# Designing a nanobody against an HPt domain-containing protein

The target is an HPt domain-containing protein from Rhodobacterales.

Target sequence: MRAENVVALRLCEQIRQDAEPIAAIYRDLGTASAEHVVSRALGELALAMAGLADRVRAHDLADLDRQLRRLQGMAGPLGMVSLAEVAGDVRVCLTRADVTAFAAVWARLLRVAERSLSADTDLLDQTI

Starting nanobody, numbered sequentially along the chain: QVQLVETGGGLVQPGGSLRLSCTASGFTFSRSIMYWVRQAPGKGLEWLSGITGDGSFTSYARSVKGRFTISRDNAKNTLYLQMNSLQPDDTAVYFCVKSERYRLDIGAGHYWGQGTQVTVSS

Predicted structure:
């Protein structure tokens, strides 16, 4: 049960979401179509992150910068400001070959990605 | 109640192929992200592949990309894994996994089948 107060330090992990990109999709397409488009984009992002996590667990960092750029490109249109920023921070760690910073920022990327995906999933559950 | 039942495992020679199936019930299959995961003897869990609910996007672990293909038939509530060019290192129990809504880890919180054994040996 330790740290079960939901890891109080992790409860301070704030995310910034810009609601406008998704809101614009809803305005442009209407609720039913927008839910399909947004749900697909969230699923694609989640699978991209799962693939990246697998590569990092396998210590395969050779193409990681390119894949993080792709992740930023998926996150931006969804308004996931913090996710894109932390992905950029990981890329800085790669450029500097800073192994200790990389490990910490990578763990942060995983937490921010899960929080960002959970926040948008909660919105879809409410409308569905 | 969520149920996942894997079939199609067995013994195969190196270089051979197998197709695994996973029949799903108890949830809206067509809206769920599904994974394949394996566990080799004495080793930890290894995520292999995932697929979105409508099948429009897939992702693969580096160890299986190009050899394995994930697919789904939502009309039959069935997930598939086509495995080609099998090698002894692919020997494992293979699990069908329903993702707990966009969670990224493969640990607790997901729903698992009982697994099917794949053995690659001459």
């Amino acid at each position: 049960m330790r740290a079960e107060n939901v890891v109080a330090l992790r409860l301070c992990e704030q995310i910034r979401q810009d609601a406008e990109p998704i809101a614009a999709i809803y305005r442009d397409l209407g609720t039913a179509s927008a839910e399909h488009v947004v749900s697909r984009a969230l699923g694609e992002l989640a699978l991209a992150m799962a693939g990246l996590a697998d590569r990092v667990r396998a210590h395969d960092l050779a193409d990681l910068d390119r894949q993080l750029r792709r992740l930023q490109g998926m996150a931006g249109p969804l308004g996931m400001v913090s996710l894109a920023e932390v992905a950029g921070d990981v890329r800085v760690c790669l450029t500097r070959a800073d192994v200790t910073a990389f490990a910490a920022v990578w763990a942060r990327l995983l937490r921010v990605a899960e929080r960002s995906l959970s926040a948008d999933t909660d919105l879809l559950d409410q409308t569905i | 109640q969520v149920q996942l039942v894997e079939t199609g495992g067995g013994l195969v020679q190196p270089g051979g192929s197998l197709r695994l199936s996973c029949t799903a019930s108890g949830f809206t299959f067509s809206r769920s992200i599904m994974y394949w995961v394996r566990q080799a003897p004495g080793k930890g869990l290894e995520w292999l592949s995932g697929i979105t609910g409508d099948g429009s996007f897939t992702s693969y672990a580096r160890s299986v990309k190009g050899r394995f293909t994930i697919s789904r038939d939502n009309a039959k509530n069935t997930l598939y894994l086509q495995m080609n060019s099998l090698q002894p290192d692919d020997t494992a129990v293979y699990f069908c996994v329903k993702s707990e809504r966009y969670r990224l880890d493969i640990g607790a919180g997901h729903y698992w089948g009982q697994g099917t054994q794949v053995t690659v040996s001459s």

Every structure and binding outcome here is a computed estimate, presumably reasonable but not measured.

## The CDR3 loop and its CDR2 neighbor

Q: Round 1 tries F57V/Y102I. The binder's Phe57 lies against target Glu44 and Leu47, while its Tyr102 hydrogen-bonds to target Ser39 and touches Leu42, Gly43, Ala46 and Thr121. Does the pair damage predicted binding?

A: It does, severely, and the starting design remains the current lead. No reliable arrangement of the complex emerges. Losing two aromatic rings may remove too much contact surface, but neither edit can be blamed alone.

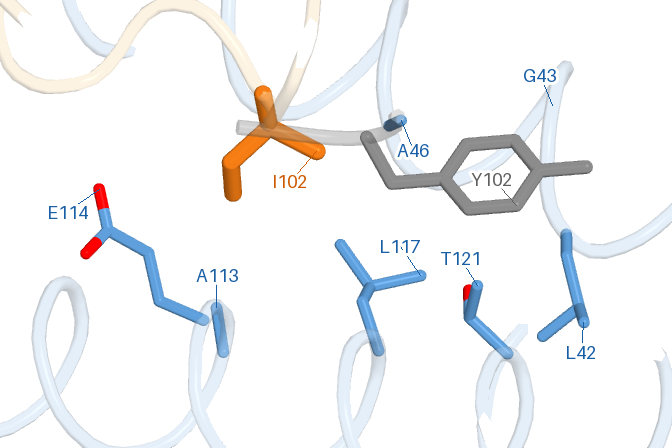
Y102I overlaid on the earlier pose, with the old side chain gray, the new one orange, and target residues including Leu42, Ala46 and Thr121 blue. These views use one predicted model apiece and draw its polar contacts as dashes; only those that persist from model to model count as bonds in the text.

Q: The binder's Arg101 touches target Thr121 and forms a salt bridge with Asp125. What is the verdict on R101L in round 2?

A: Unfavorable: predicted binding is weaker, and the binder's placement becomes uncertain. Leucine cannot pair with an acidic side chain, which may be the cost.

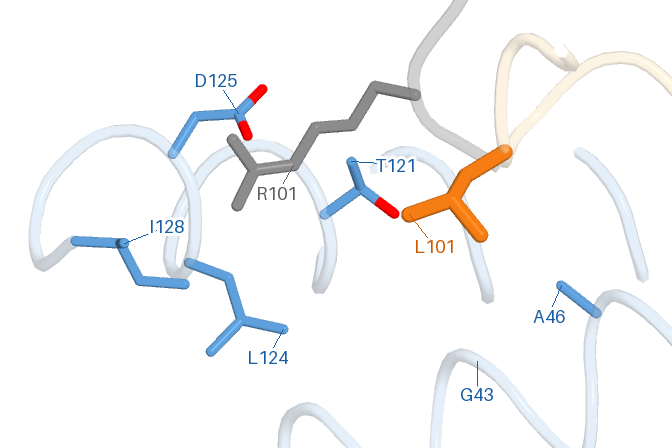
R101L, shown with target Thr121, Leu124 and Asp125.

Q: Round 3 makes Y102T alone, removing the ring that reaches target Ser39, Leu42, Gly43, Ala46 and Thr121. Is this variant expected to bind worse than the current lead?

A: No, it is predicted to bind better, and it becomes the current lead. Thr102 touches target Leu117. Binder Ile33 and Thr52 gain contacts with target Gly43 and Glu44, respectively, while binder Trp47 leaves target Ala50 and Arg101 loses its salt bridge. The smaller residue may let the interface settle differently.

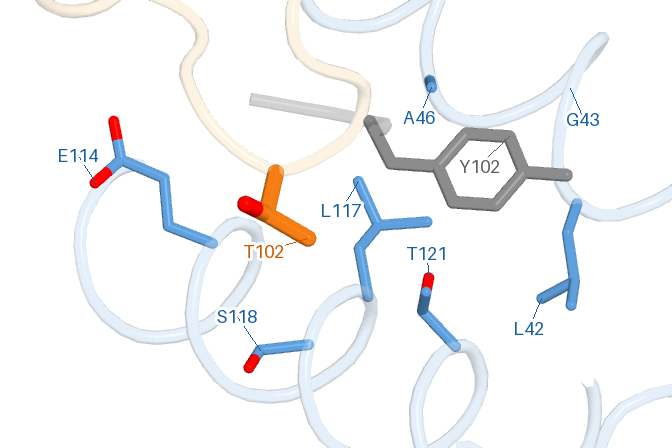
Y102T, shown with target Ala46, Leu117 and Thr121.

Q: The binder's Arg101 now rests against target Ala46. Does R101S, in round 4, harm modelled binding?

A: It does, greatly, and no dependable pose is found. The Asp125 salt bridge is already gone, so that pairing cannot be arginine's whole contribution. Since leucine also fares poorly, length and charge may both matter.

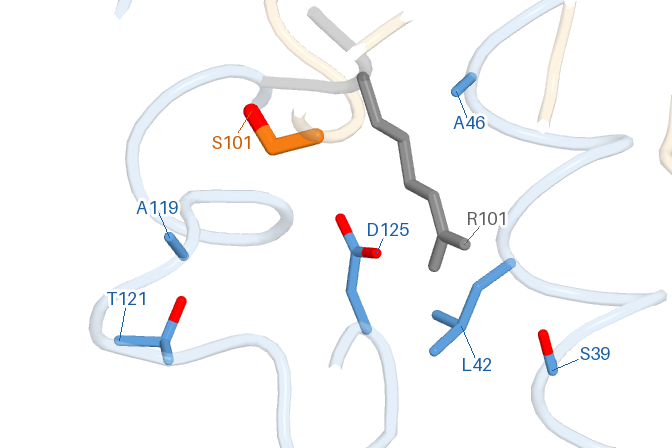
R101S, shown with target Ala46, Thr121 and Asp125.

## CDR3 and the patch around target Met49 and Glu114

Q: The binder's Arg103 forms a salt bridge with target Glu114, and its Leu104 touches target Met49 and Glu114. What is the verdict on round 5, R103G/L104F?

A: Unfavorable: computed binding weakens, and the pair is dropped. Phe104 spreads across target Ala46, Met49, Ala50, Ala113, Glu114 and Leu117, and binder Ser56 gains a hydrogen bond to target Arg40. Gly103, however, makes no lasting contact. The lost charge pair, or a floppier loop, may outweigh the broader packing.

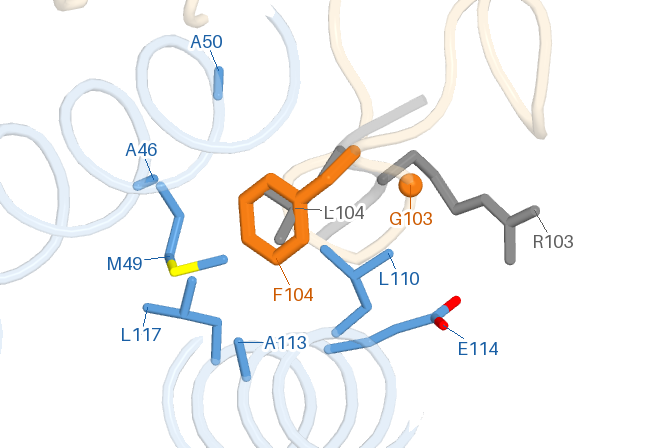
R103G/L104F, shown with target Met49, Ala113, Glu114 and Leu117.

Q: Round 6 combines S99Q/T102Y/L104F. In the binder, Ser99 has no regular partner, Thr102 touches target Leu117, and Leu104 meets target Met49 and Glu114. Is predicted binding worse than the current lead's?

A: No, it is better, and all three edits carry forward. Phe104 covers target Ala46, Met49, Ala50, Ala113 and Leu117, and its backbone hydrogen-bonds to Arg57. The restored Tyr102 now meets target Ala46, Leu117 and Ser118 and hydrogen-bonds to Thr121. Gln99 stays out of steady contact, and some packing at target Gly43, Glu44 and Leu47 is lost. Two rings plausibly suit this largely nonpolar helical surface, though no edit's share is isolated.

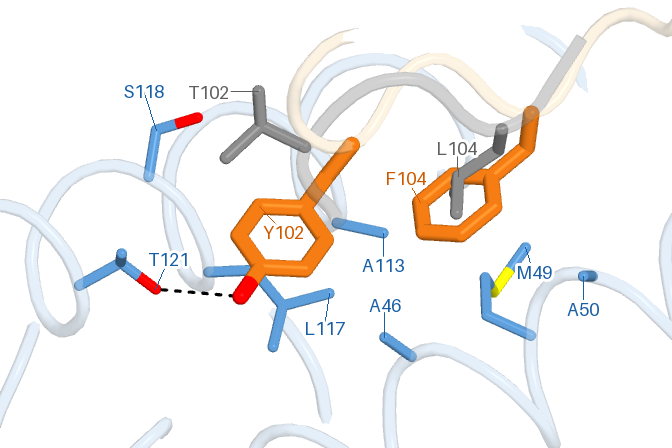
T102Y/L104F, shown with target Ala46, Met49, Leu117 and Thr121.

Q: Round 7 tries R31Y/G50E/F104L. The binder's Arg31 has no stable target contact, its Gly50 grazes target Leu47, and its Phe104 covers the Met49 patch. Do these edits damage predicted binding?

A: They do, by a wide margin, leaving no trustworthy pose. Glutamate may crowd a charge against target Leu47, and leucine may cover less of the patch, but the effects cannot be separated.

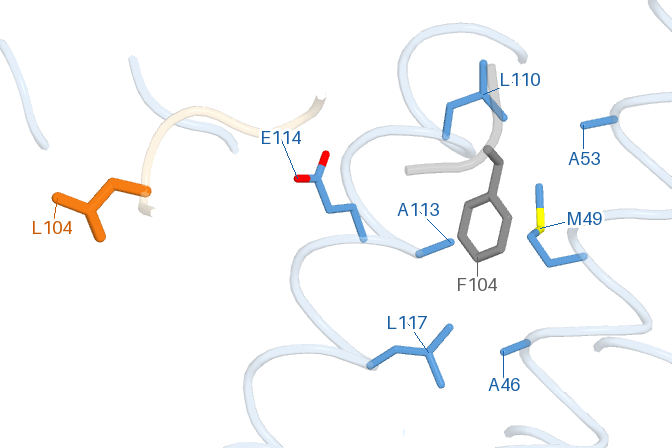
F104L overlaid on the earlier pose, with target Met49, Ala113 and Leu117.

Q: The binder's Tyr102 lies along target Ala46, Leu117, Ser118 and Thr121, and its Arg103 pairs with target Glu114. How does round 8 judge Y102N/R103N?

A: Unfavorably: binding is expected to weaken. Asn102 keeps target Leu117 and hydrogen-bonds to Ser118, while Asn103 finds no steady partner. Binder Arg101 regains target Thr121 and Asp125, but this apparently cannot make up for the missing ring and Glu114 salt bridge.

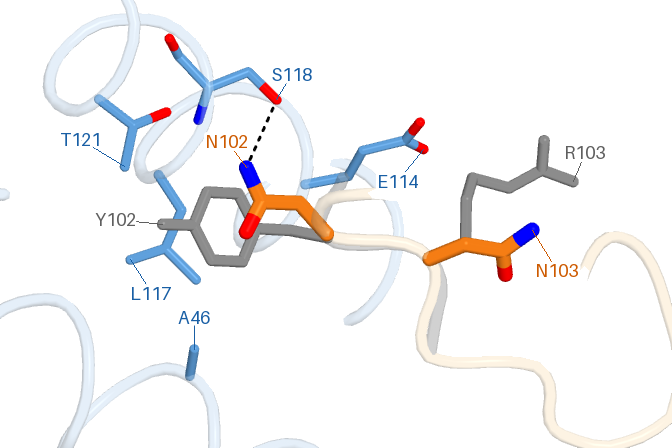
Y102N/R103N, shown with target Glu114, Leu117, Ser118 and Thr121.

Q: Round 9 makes T28N/S56A/F104V. The binder's Thr28 has no consistent contact, its Ser56 brushes target Arg40, and its Phe104 spans target Met49, Leu117 and nearby alanines. Is the variant modelled to bind worse than the current lead?

A: Yes, worse. Asn28 and Ala56 behave much like the residues they replace. Val104 reaches only target Met49 and Glu114, with a backbone hydrogen bond to the latter. Binder Asp105 comes close to the like charge of target Glu114, and binder Tyr102 loses its hydrogen bond. Reduced coverage of the patch is a plausible cause, though three edits are involved.

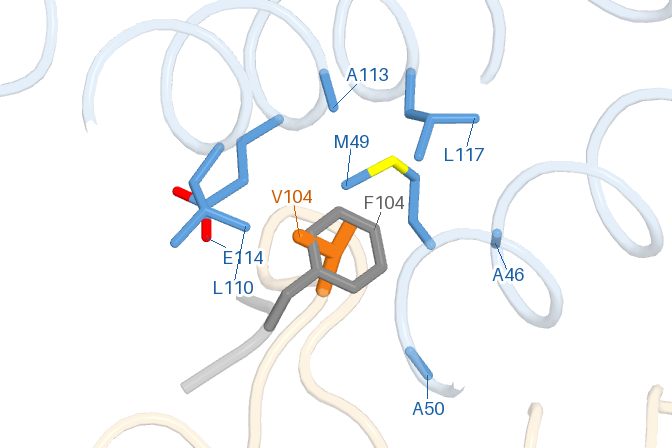
F104V, shown with target Met49, Glu114 and Leu117.

Q: Round 10 isolates R103G, at the binder residue that pairs with target Glu114. Does it hurt computed binding?

A: It does; predicted binding suffers. Gly103 hardly reaches Glu114, and binder Tyr102 loses its hydrogen bond to target Thr121. Arginine probably supplies attraction and helps position the loop, which could also explain round 5.

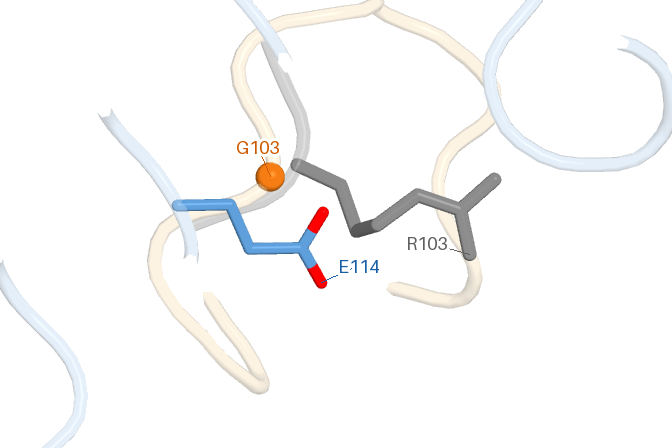
R103G, shown with target Glu114.

Q: The binder's Phe104 contacts target Ala46, Met49, Ala50, Ala113 and Leu117, with a backbone hydrogen bond to Arg57. What is the verdict on F104I alone in round 11?

A: Strongly unfavorable: predicted binding is far weaker. Ile104 holds no steady contact, and neighboring Tyr102 and Ile106 lose contacts too, although binder Tyr35 and Phe57 pick up target Leu47. Being hydrophobic seems insufficient here. A broad, flat ring likely fits the patch better than a branched chain.

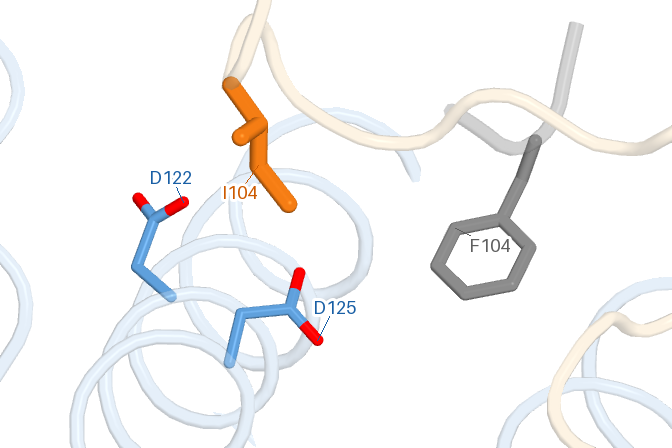
F104I with the earlier binder overlaid on the new pose, shown with target Asp122 and Asp125.

Q: Round 12 tries Y35A/R103H. The binder's Tyr35 sits against target Ala50, and its Arg103 pairs with target Glu114. Is expected binding worse than the current lead's?

A: Yes, it is worse. Ala35 loses its contact, His103 only skims Glu114, and binder Phe104 loses its backbone hydrogen bond as packing shifts elsewhere. Histidine is shorter than arginine and mostly neutral, so it is probably a poor substitute, though removing Tyr35 may also contribute.

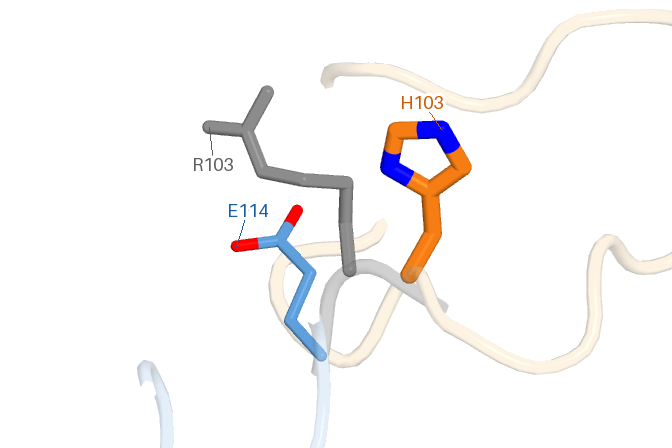
R103H, shown with target Glu114.

Q: Round 13 combines G50N/R103D/D105R. The binder's Gly50 and Asp105 lightly touch target Leu47 and Arg57, respectively, and its Arg103 holds the Glu114 salt bridge. Does the combination damage predicted binding?

A: It does, badly, and the binder cannot be placed with confidence. Asp103 could repel target Glu114, Arg105 could repel target Arg57, and Asn50 may lack room. Any of these might be responsible.

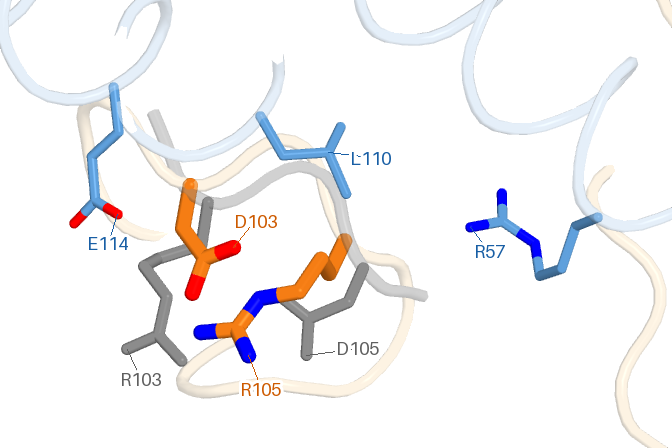
R103D/D105R overlaid on the earlier pose, with target Arg57, Leu110 and Glu114.

## The edges of the interface

Q: In CDR2, the binder's Phe57 leans on target Glu44. What is the verdict on F57R in round 14?

A: Very unfavorable: modelled binding is much weaker. Arg57 still touches Glu44 but forms no salt bridge, so a nearby opposite charge guarantees nothing. Repulsion from target Arg40 is conceivable, but the contacts do not explain so large a drop.

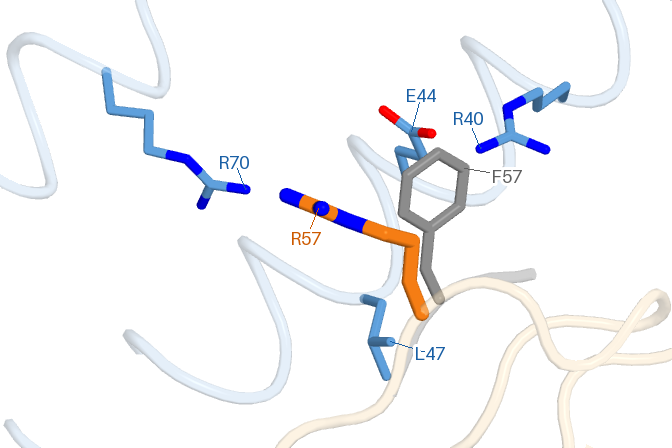
F57R, shown with target Arg40, Glu44, Leu47 and Arg70.

Q: Round 15 makes R31K/Q99D, at two binder positions with no steady hold on the target. Is this variant predicted to bind worse than the current lead from round 6?

A: No, better, and it becomes the current lead. Neither Lys31 nor Asp99 gains a lasting contact, so the interface offers no direct explanation. An effect on loop shape or overall charge is possible, from either edit or both.

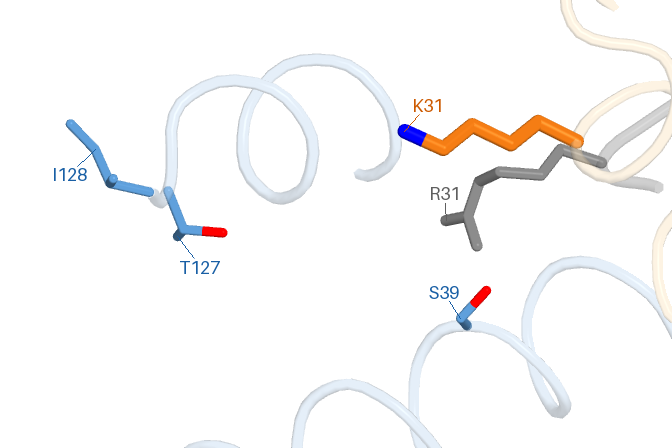
R31K, shown with target Ser39, Thr127 and Ile128.

Q: The binder's Ile106 rests against target Arg57. Does I106L, in round 16, damage predicted binding?

A: It does not; computed binding is about the same, and the current lead keeps Ile106. Leu106 makes the same contact, suggesting that either shape can lie along the arginine.

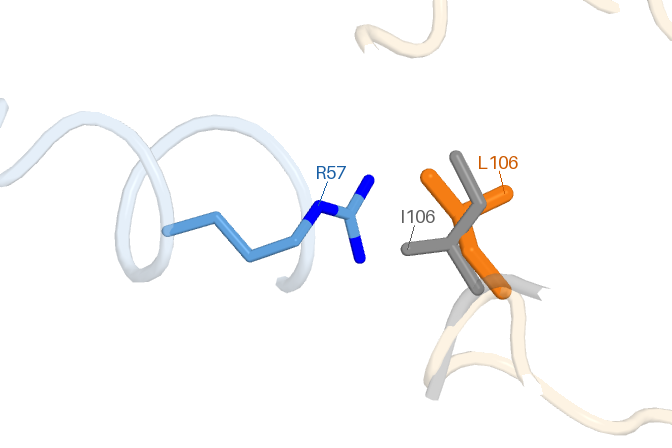
I106L, shown with target Arg57.

## The whole interface

The best design comes from round 15 and is predicted to bind far better than the start, with a confidently modelled interface. Its net edits are R31K/S99D/L104F, since position 102 returns to tyrosine.

Final sequence: QVQLVETGGGLVQPGGSLRLSCTASGFTFSKSIMYWVRQAPGKGLEWLSGITGDGSFTSYARSVKGRFTISRDNAKNTLYLQMNSLQPDDTAVYFCVKDERYRFDIGAGHYWGQGTQVTVSS

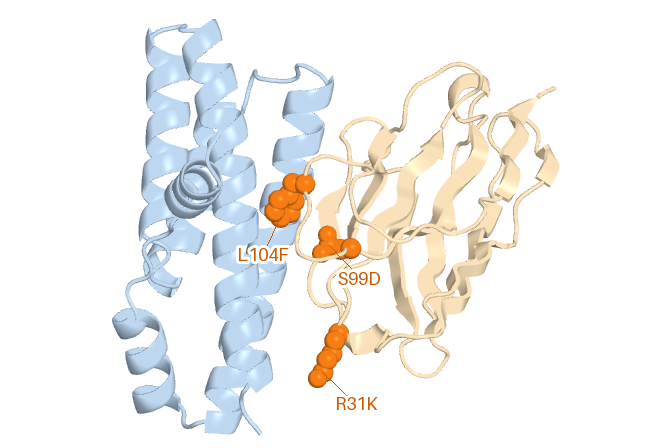
The final complex, with the target pale blue, the binder pale orange and side chains that differ from the start as orange spheres.

The predictions favor an aromatic CDR3 laid across the target's helices. Binder Phe104 covers the nonpolar patch of target Ala46, Met49, Ala50, Ala113 and Leu117. Beside it, Tyr102 adds packing and a hydrogen bond to target Thr121, although threonine is preferred in the starting background. Arginines suit binder positions 101 and 103, which in the final model pair with target Asp122 and Glu114, respectively.

Around this center, binder Phe57 lies against target Arg40 and Glu44, and position 106 accepts isoleucine or leucine. Binder Tyr35, Trp47, Thr52 and Ser59 line the target helix from Gly43 to Asp54, while binder Asp54 and Arg62 form salt bridges with target Arg40 and Asp60. None of these six is tested alone. Binder Lys31 and Asp99 are favored together, for unclear reasons.

The predictions argue against branched aliphatic residues at binder position 104, giving up either CDR3 arginine, and placing arginine at 57. Larger polar residues in place of binder Gly50 are also suspect, though they are tried only alongside other edits.